The target was a cupin type-2 domain-containing protein from the Terrabacteria group.

Target sequence: MADPRRYQTLDGSTINELLHPKHDRVRGMSIAEATVAAGARTHPHRHRAGEEVYYTLSGEGVLQLGGRQERMQPGSIHLIEPGVDHSVTALADAPLRFLCVTAPPYSHEDTELTSPVEA

Starting nanobody, numbered sequentially along the chain: QVQLVESGGGLVQAGGSLRLSCAASGSISNALVLGWYRQAPGKQRELVAVIILQRTILYADSVEGRSTISSDNAKNTVYLQLSSLKPEDTAVYYCNAVDLTRGGGLRVYQYWGQGTQVTVSS

Here is the predicted structure of the unmutated complex.
Amino acid sequence: MADPRRYQTLDGSTINELLHPKHDRVRGMSIAEATVAAGARTHPHRHRAGEEVYYTLSGEGVLQLGGRQERMQPGSIHLIEPGVDHSVTALADAPLRFLCVTAPPYSHEDTELTSPVEA
Amino acid sequence: QVQLVESGGGLVQAGGSLRLSCAASGSISNALVLGWYRQAPGKQRELVAVIILQRTILYADSVEGRSTISSDNAKNTVYLQLSSLKPEDTAVYYCNAVDLTRGGGLRVYQYWGQGTQVTVSS
């Protein structure tokens, strides 16, 4: 049987939900471990209501965040405000793993795929 | 404004054990993340272990089965017990804490210690 905590998101990353109201006694937020395969890029997306914090565990990558890019490396932290288009590209040498803290709790209904932004 | 101070590092023989401590100047009971990272000369900083929301613990593969992270909220201290140490564990070990607060939006505060050297001789 499929593990309900493990799934692919709309942006193409692999998710392991560590804490979510669907499975746990938590109300205001969710926490997931996201993995992006080496060299892969997530689909650009945004959240209508959700604020997100990415905390990078291992690997390196680039967070496209609105009109700018931010380096992701172990221990780095990035706040993603509601409505901001974002995507993640993992560098080619290792998978990128990070925590994704979302408030209100993550939902597919709050998430909207967007077209890649041309520079 | 939390300060983190690591201690417990030193020189140890391969196969030995060390307990690292990280004393925080403020409460850690509500931290989003409490963790340990390490950096060997010429290498990237890497994860050792983290506690998330005082509930979920993640270990790097390289130390799984040989390490234990814990916290003592009454003493505002985070611990890392390392055992079966190898020369490859030689590095500066850094304590990390992340606080998340709400007040019209999420605010993130991250703190790092200055590090403690662990040297494992063969």

Every structure here was computed, and every statement about binding is a prediction from those models rather than a measurement.

We began with three swaps in the binder: leucine 32 to isoleucine in CDR1, and isoleucine 52 to glutamate and arginine 55 to phenylalanine in CDR2. Leu32 had rested on the target's Val101, Ile52 on its Leu18 and Leu99, and Arg55 had grazed its Leu19 and Asp24. The mutant's predicted hold was far weaker than the starting design's. No reliable pose emerged, but a charge against those leucines was plausibly costly.

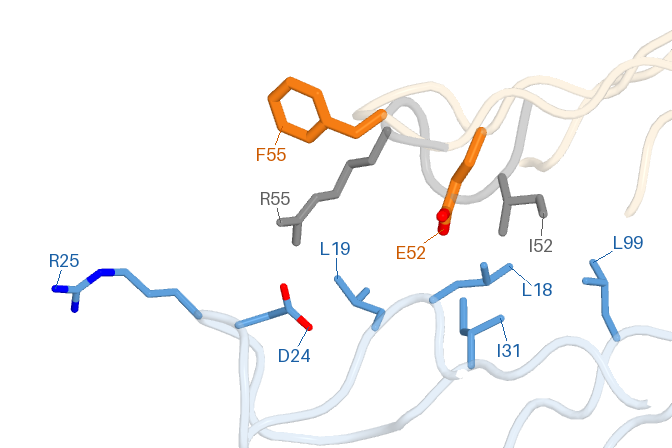
Glu52 and Phe55, laid onto the earlier pose near target Leu18, Leu19 and Leu99, with old side chains gray, new ones orange and target residues blue. These views use one predicted model apiece and draw its polar contacts as dashes; a bond that most other predictions lack is treated as absent in the text.

Still on the starting design, the next mutant took arginine 55 to tyrosine and, in CDR3, leucine 106 to proline and valine 108 to tyrosine. Leu106 had hydrogen-bonded through its backbone to target Glu51 and touched Ala103, while Val108 met target Val53 and Ile77. Binding was expected to decrease. Tyr55 reached target Leu19 and binder Arg107 paired with Glu51, but Tyr108 lost Val53 and Pro106 had no steady contact. Proline lacks a backbone NH, which probably mattered.

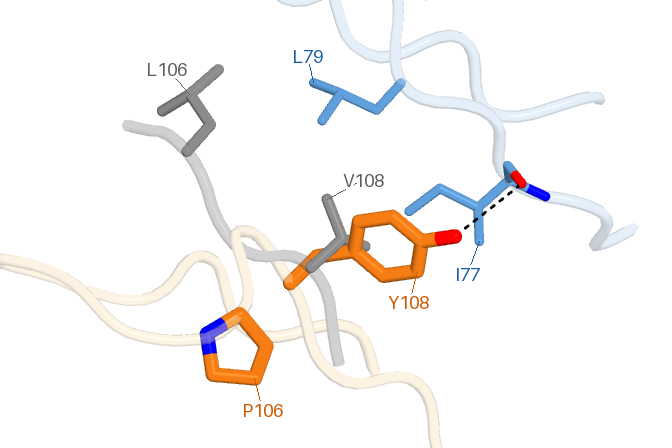
Pro106 and Tyr108 near target Ile77 and Leu79, with the old binder laid onto the new pose.

Then came leucine 53 to isoleucine, valine 98 to histidine, leucine 106 to phenylalanine and valine 108 to threonine. Leu53 had touched target Ile31, and Val98 had lain against target Tyr55 and Ile77. This mutant was predicted to bind far worse. Ile53 and Phe106 actually gained contacts, but Thr108 lost target Val53, and binder Leu100 and Gln110 lost contacts too. Polar side chains beside Ile77 may have outweighed the gains.

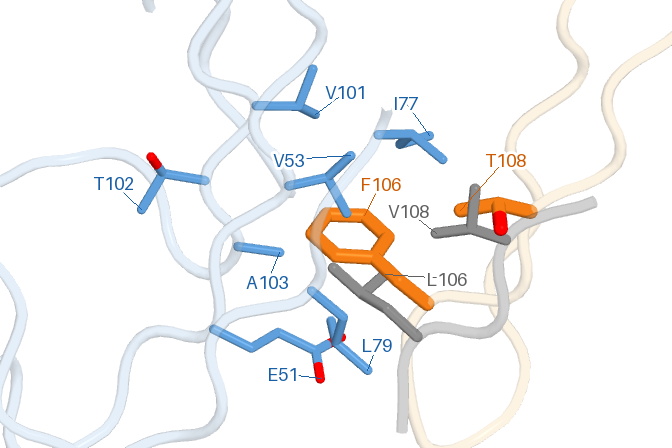
Phe106 and Thr108 among target Glu51, Val53, Ile77 and Leu79.

Another mutant combined valine 50 to serine, leucine 53 to serine and glycine 105 to glutamine. The old residues had respectively met target Leu57, met Ile31 and brushed Glu51. My guess from the model was that this weakened binding. Both serines barely reached their partners, and Gln105 added nothing, suggesting a loss of hydrophobic packing.

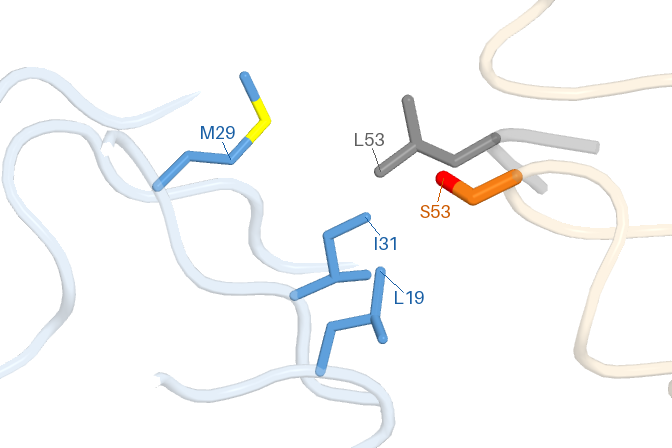
Ser53 beside target Leu19, Met29 and Ile31.

We moved to valine 33 to lysine, leucine 58 to tyrosine and leucine 106 to valine. Val33 had sat on target Tyr55, Leu58 had skimmed target Glu33 and Leu57, and Leu106 had held Glu51. Assessed computationally, the mutant badly underperformed the current lead, still the starting design. With no dependable pose, I could only suspect the cost of burying a lysine.

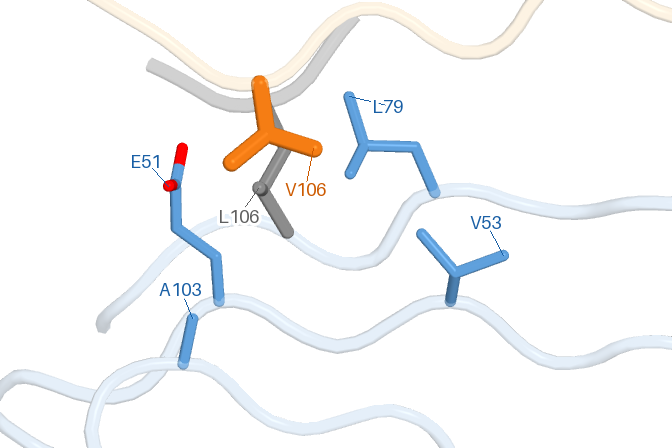
Val106, laid onto the earlier pose near target Glu51, Val53 and Ala103.

Next were leucine 32 to isoleucine, valine 33 to tyrosine, asparagine 96 to tryptophan and arginine 102 to threonine. In CDR3, Asn96 had hydrogen-bonded to target Tyr55, and Arg102 to the backbone of target Gly28. The modelled hold was far weaker. The complex never settled convincingly, perhaps because two large rings crowded Tyr55.

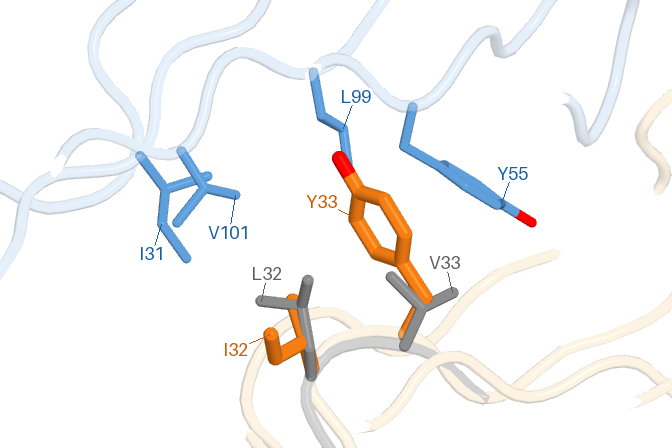
Tyr33 and Ile32, laid onto the earlier pose near target Tyr55 and Val101.

The following mutant took isoleucine 52 to glycine, leucine 58 to valine, asparagine 96 to tyrosine and leucine 106 to valine. Among the old contacts were Ile52's with target Leu18 and Leu99, and Asn96's with target Tyr55. Binding was expected to fall sharply. Again there was no trustworthy pose, though removing the Ile52 side chain and the Asn96 amide could both have hurt.

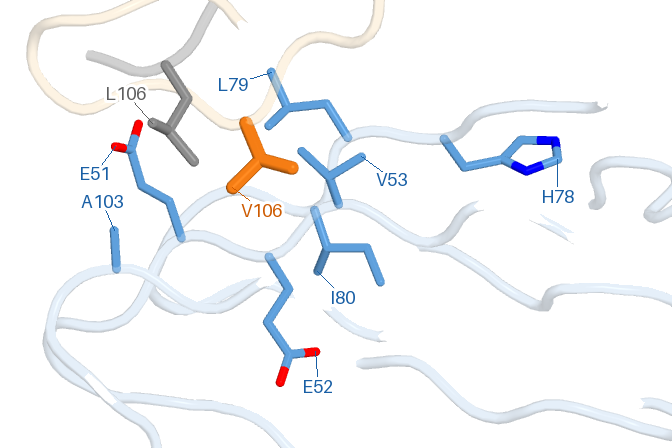
Val106, laid onto the earlier pose near target Glu51, Leu79 and Ala103.

We then had leucine 32 to lysine, valine 50 to tyrosine, leucine 100 to isoleucine and glycine 105 to valine. Leu32 and Leu100 had shared target Val101, with Leu100 also touching Met29, and Val50 had met Leu57. The mutant was predicted to bind much worse. Tyr50 gained a hydrogen bond to target Tyr55, but binder Val33 lost that ring, Lys32 found no steady partner and Ile100 lost Met29. Thinner hydrophobic packing was a likely cause.

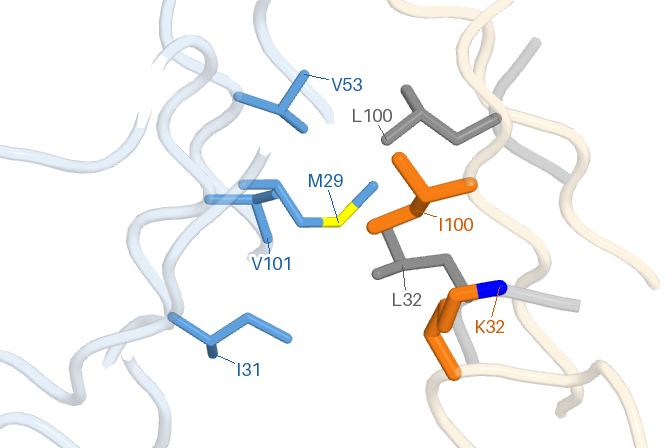
Ile100 and Lys32 near target Met29, Ile31 and Val101.

After that came valine 33 to isoleucine, leucine 53 to methionine and threonine 101 to arginine. Val33 had touched target Tyr55, Leu53 had touched Ile31, and Thr101 had no regular partner. My reading of the prediction was that binding strengthened, and all three swaps were carried forward. Ile33 kept Tyr55, while Met53 spread across target Leu19, Val26, Met29 and Ile31. Binder Arg55 also hydrogen-bonded to the target's Arg25 backbone, and Arg101 stayed free. Methionine's flexible reach probably helped, though it was not tested alone.

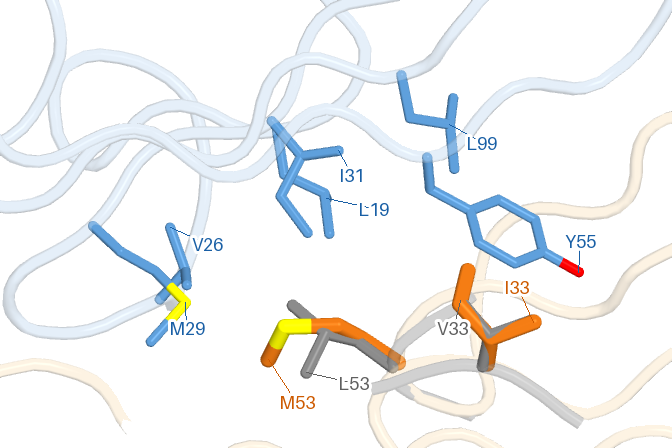
Met53 and Ile33 with target Leu19, Val26, Met29, Ile31 and Tyr55.

Onto this lead went leucine 58 to isoleucine, valine 98 to aspartate, arginine 102 to glutamate and glycine 105 to isoleucine. Val98 had met target Tyr55 and Ile77, Arg102 had bonded to the backbone of Arg27 and Gly28, and the others had barely made contact. In the model, it performed like the current lead, which stayed. Asp98 lost Ile77 and Glu102 disengaged, while Ile105 took over the Glu51 backbone bond from Leu106 and packed on target Val53, Val101 and Ala103. Gains and losses apparently cancelled.

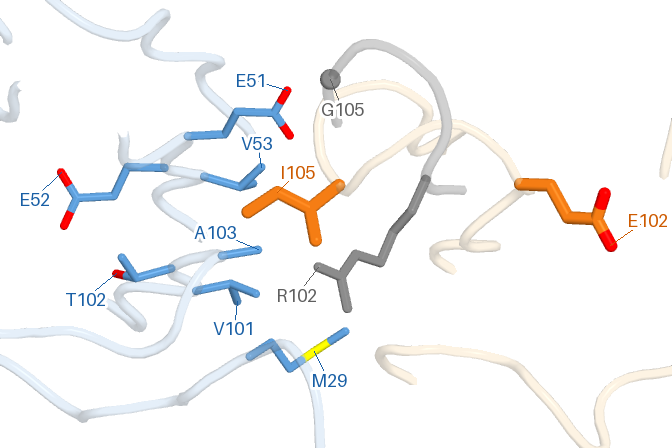
Ile105 and Glu102 near target Met29, Glu51 and Val101, with the old binder laid onto the new pose.

A CDR3 mutant took arginine 102 to leucine, leucine 106 to isoleucine and arginine 107 to lysine. Arg102 had held the target's Arg27–Gly28 loop, Leu106 its Glu51 and Ala103, and Arg107 nothing steadily. The predicted hold was essentially unchanged, so the lead stood. Leu102 still touched Gly28, and Ile106 kept its backbone bond and added target Val53. Extra packing may have offset Arg102's lost hydrogen bonds.

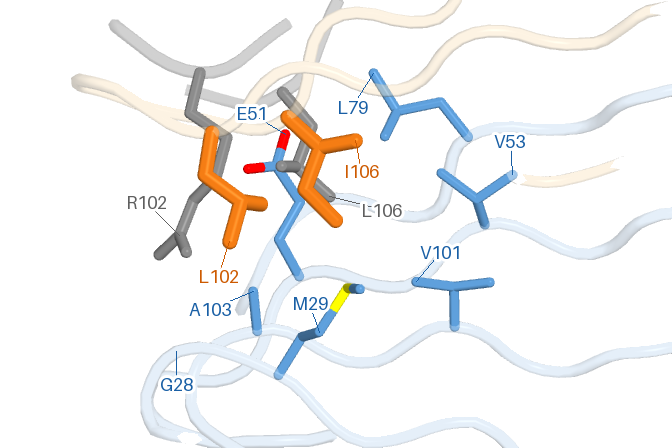
Ile106 and Leu102 near target Gly28, Glu51, Val53 and Ala103.

Then we saw isoleucine 33 to leucine, isoleucine 52 to aspartate, methionine 53 to isoleucine and arginine 55 to leucine. Ile33 had touched target Tyr55, and the CDR2 residues had covered target Leu19, Arg25, Ile31 and Leu99. Binding was expected to drop steeply. Leu33 added Leu99, but Asp52 only grazed Leu18, and Ile53 and Leu55 let go. CDR2 seemed to have lost its grip, again with an acid facing a hydrophobic patch.

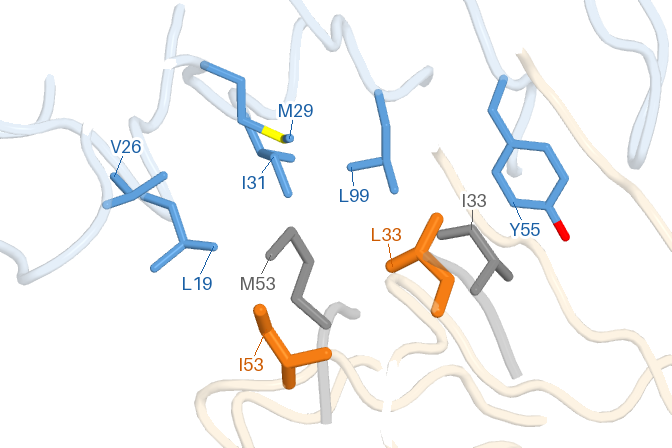
Leu33 and Ile53 near target Leu19, Ile31, Tyr55 and Leu99.

Another mutant took leucine 32 to valine, asparagine 96 to leucine, glycine 105 to lysine and leucine 106 to tyrosine. Leu32 had met target Val101, Asn96 had bonded to Tyr55, and the other two had bordered Glu51. It was predicted to bind far worse. Lys105 formed a salt bridge with target Glu81, but the hydrogen bonds from positions 96 and 106 vanished, as did framework contacts with target Pro74 and Gly75. Those anchors probably mattered more than the new charge pair.

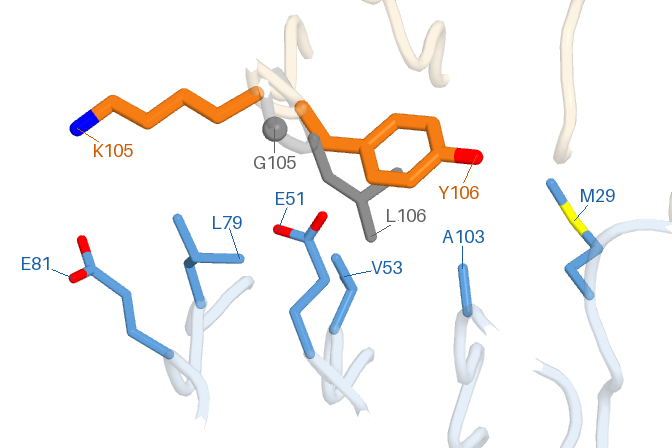
Tyr106 and Lys105 near target Glu51, Glu81 and Ala103.

Next came serine 29 to alanine, leucine 32 to valine, threonine 56 to valine and valine 108 to isoleucine. Ser29 had been free, while the others had respectively touched target Val101, Leu18, and both Val53 and Ile77. My guess, following the model, was that binding strengthened, and this became the current lead. Val56 added target Leu19 and Ile108 added Leu79, plausibly through better hydrophobic coverage. Ala29 stayed free and Val32 gave up Val101, so that contact seemed dispensable.

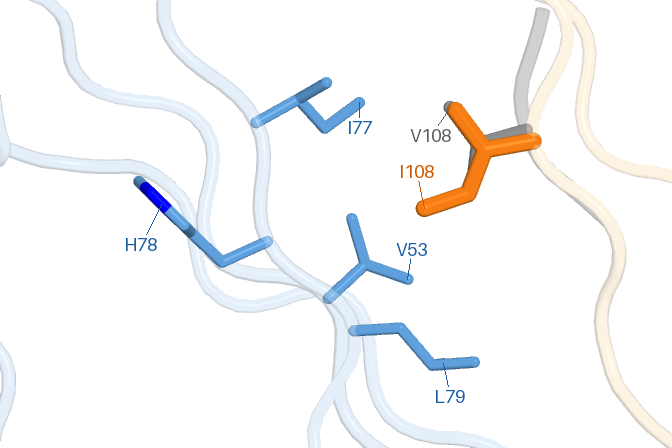
Ile108 with target Val53, Ile77 and Leu79.

On that background came isoleucine 57 to arginine, aspartate 99 to phenylalanine, arginine 102 to leucine and leucine 106 to isoleucine. The first two had lacked steady contacts, Arg102 had bonded to target Gly28, and Leu106 had held Glu51 and Ala103. By computation, the mutant outperformed the current lead and replaced it. Leu102 packed on target Gly28, Met29 and Ala103, and Ile106 added Val53. That pair had appeared earlier without a predicted gain, so the new background or the non-contacting Arg57 and Phe99 may have contributed.

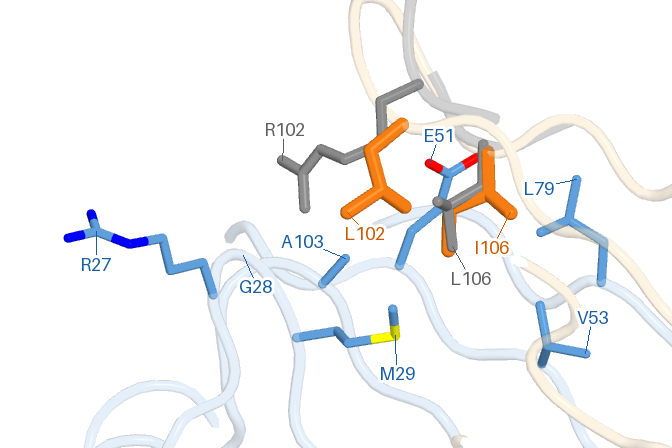
Ile106 and Leu102 with target Gly28, Met29, Glu51, Val53 and Ala103.

This was the best design overall, predicted to bind far better than the start, with a confidently modelled interface.

Final sequence: QVQLVESGGGLVQAGGSLRLSCAASGSIANAVILGWYRQAPGKQRELVAVIIMQRVRLYADSVEGRSTISSDNAKNTVYLQLSSLKPEDTAVYYCNAVFLRLGGGIRIYQYWGQGTQVTVSS

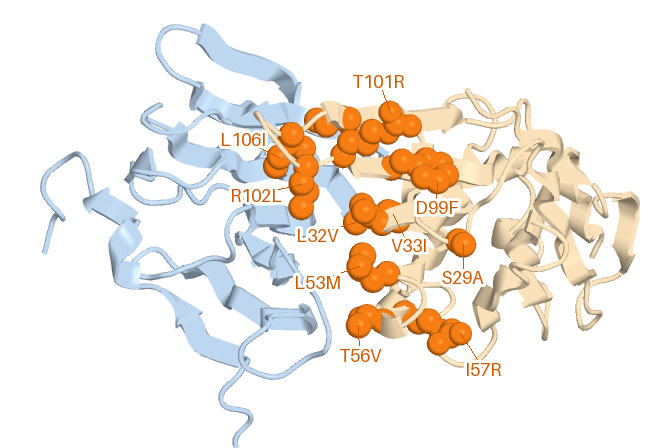
The final complex, target pale blue and binder pale orange, with side chains that differ from the start as orange spheres.

So what did this target want? The predictions favored aliphatic side chains over its hydrophobic strands: binder Ile33 and Val98 on target Tyr55, Val50 on Leu57, and Ile52, Met53 and Val56 across Leu18, Leu19, Ile31 and Leu99. In CDR3, they favored Leu100, Leu102, Ile106 and Ile108 spanning target Met29, Val53, Ile77, Val101 and Ala103.

They also favored keeping the polar anchors: binder Tyr37 and Asn96 to target Tyr55, Gln44 to Glu60, Arg45 and Gln110 to the Pro74–Gly75 backbone, and the backbone near position 106 to Glu51.

They disfavored mutants with acids or glycine at 52, serines at 50 and 53, lysine or tyrosine at 33, bulky replacements for Asn96, or proline at 106. Because swaps always came in groups, each individual preference remained an inference.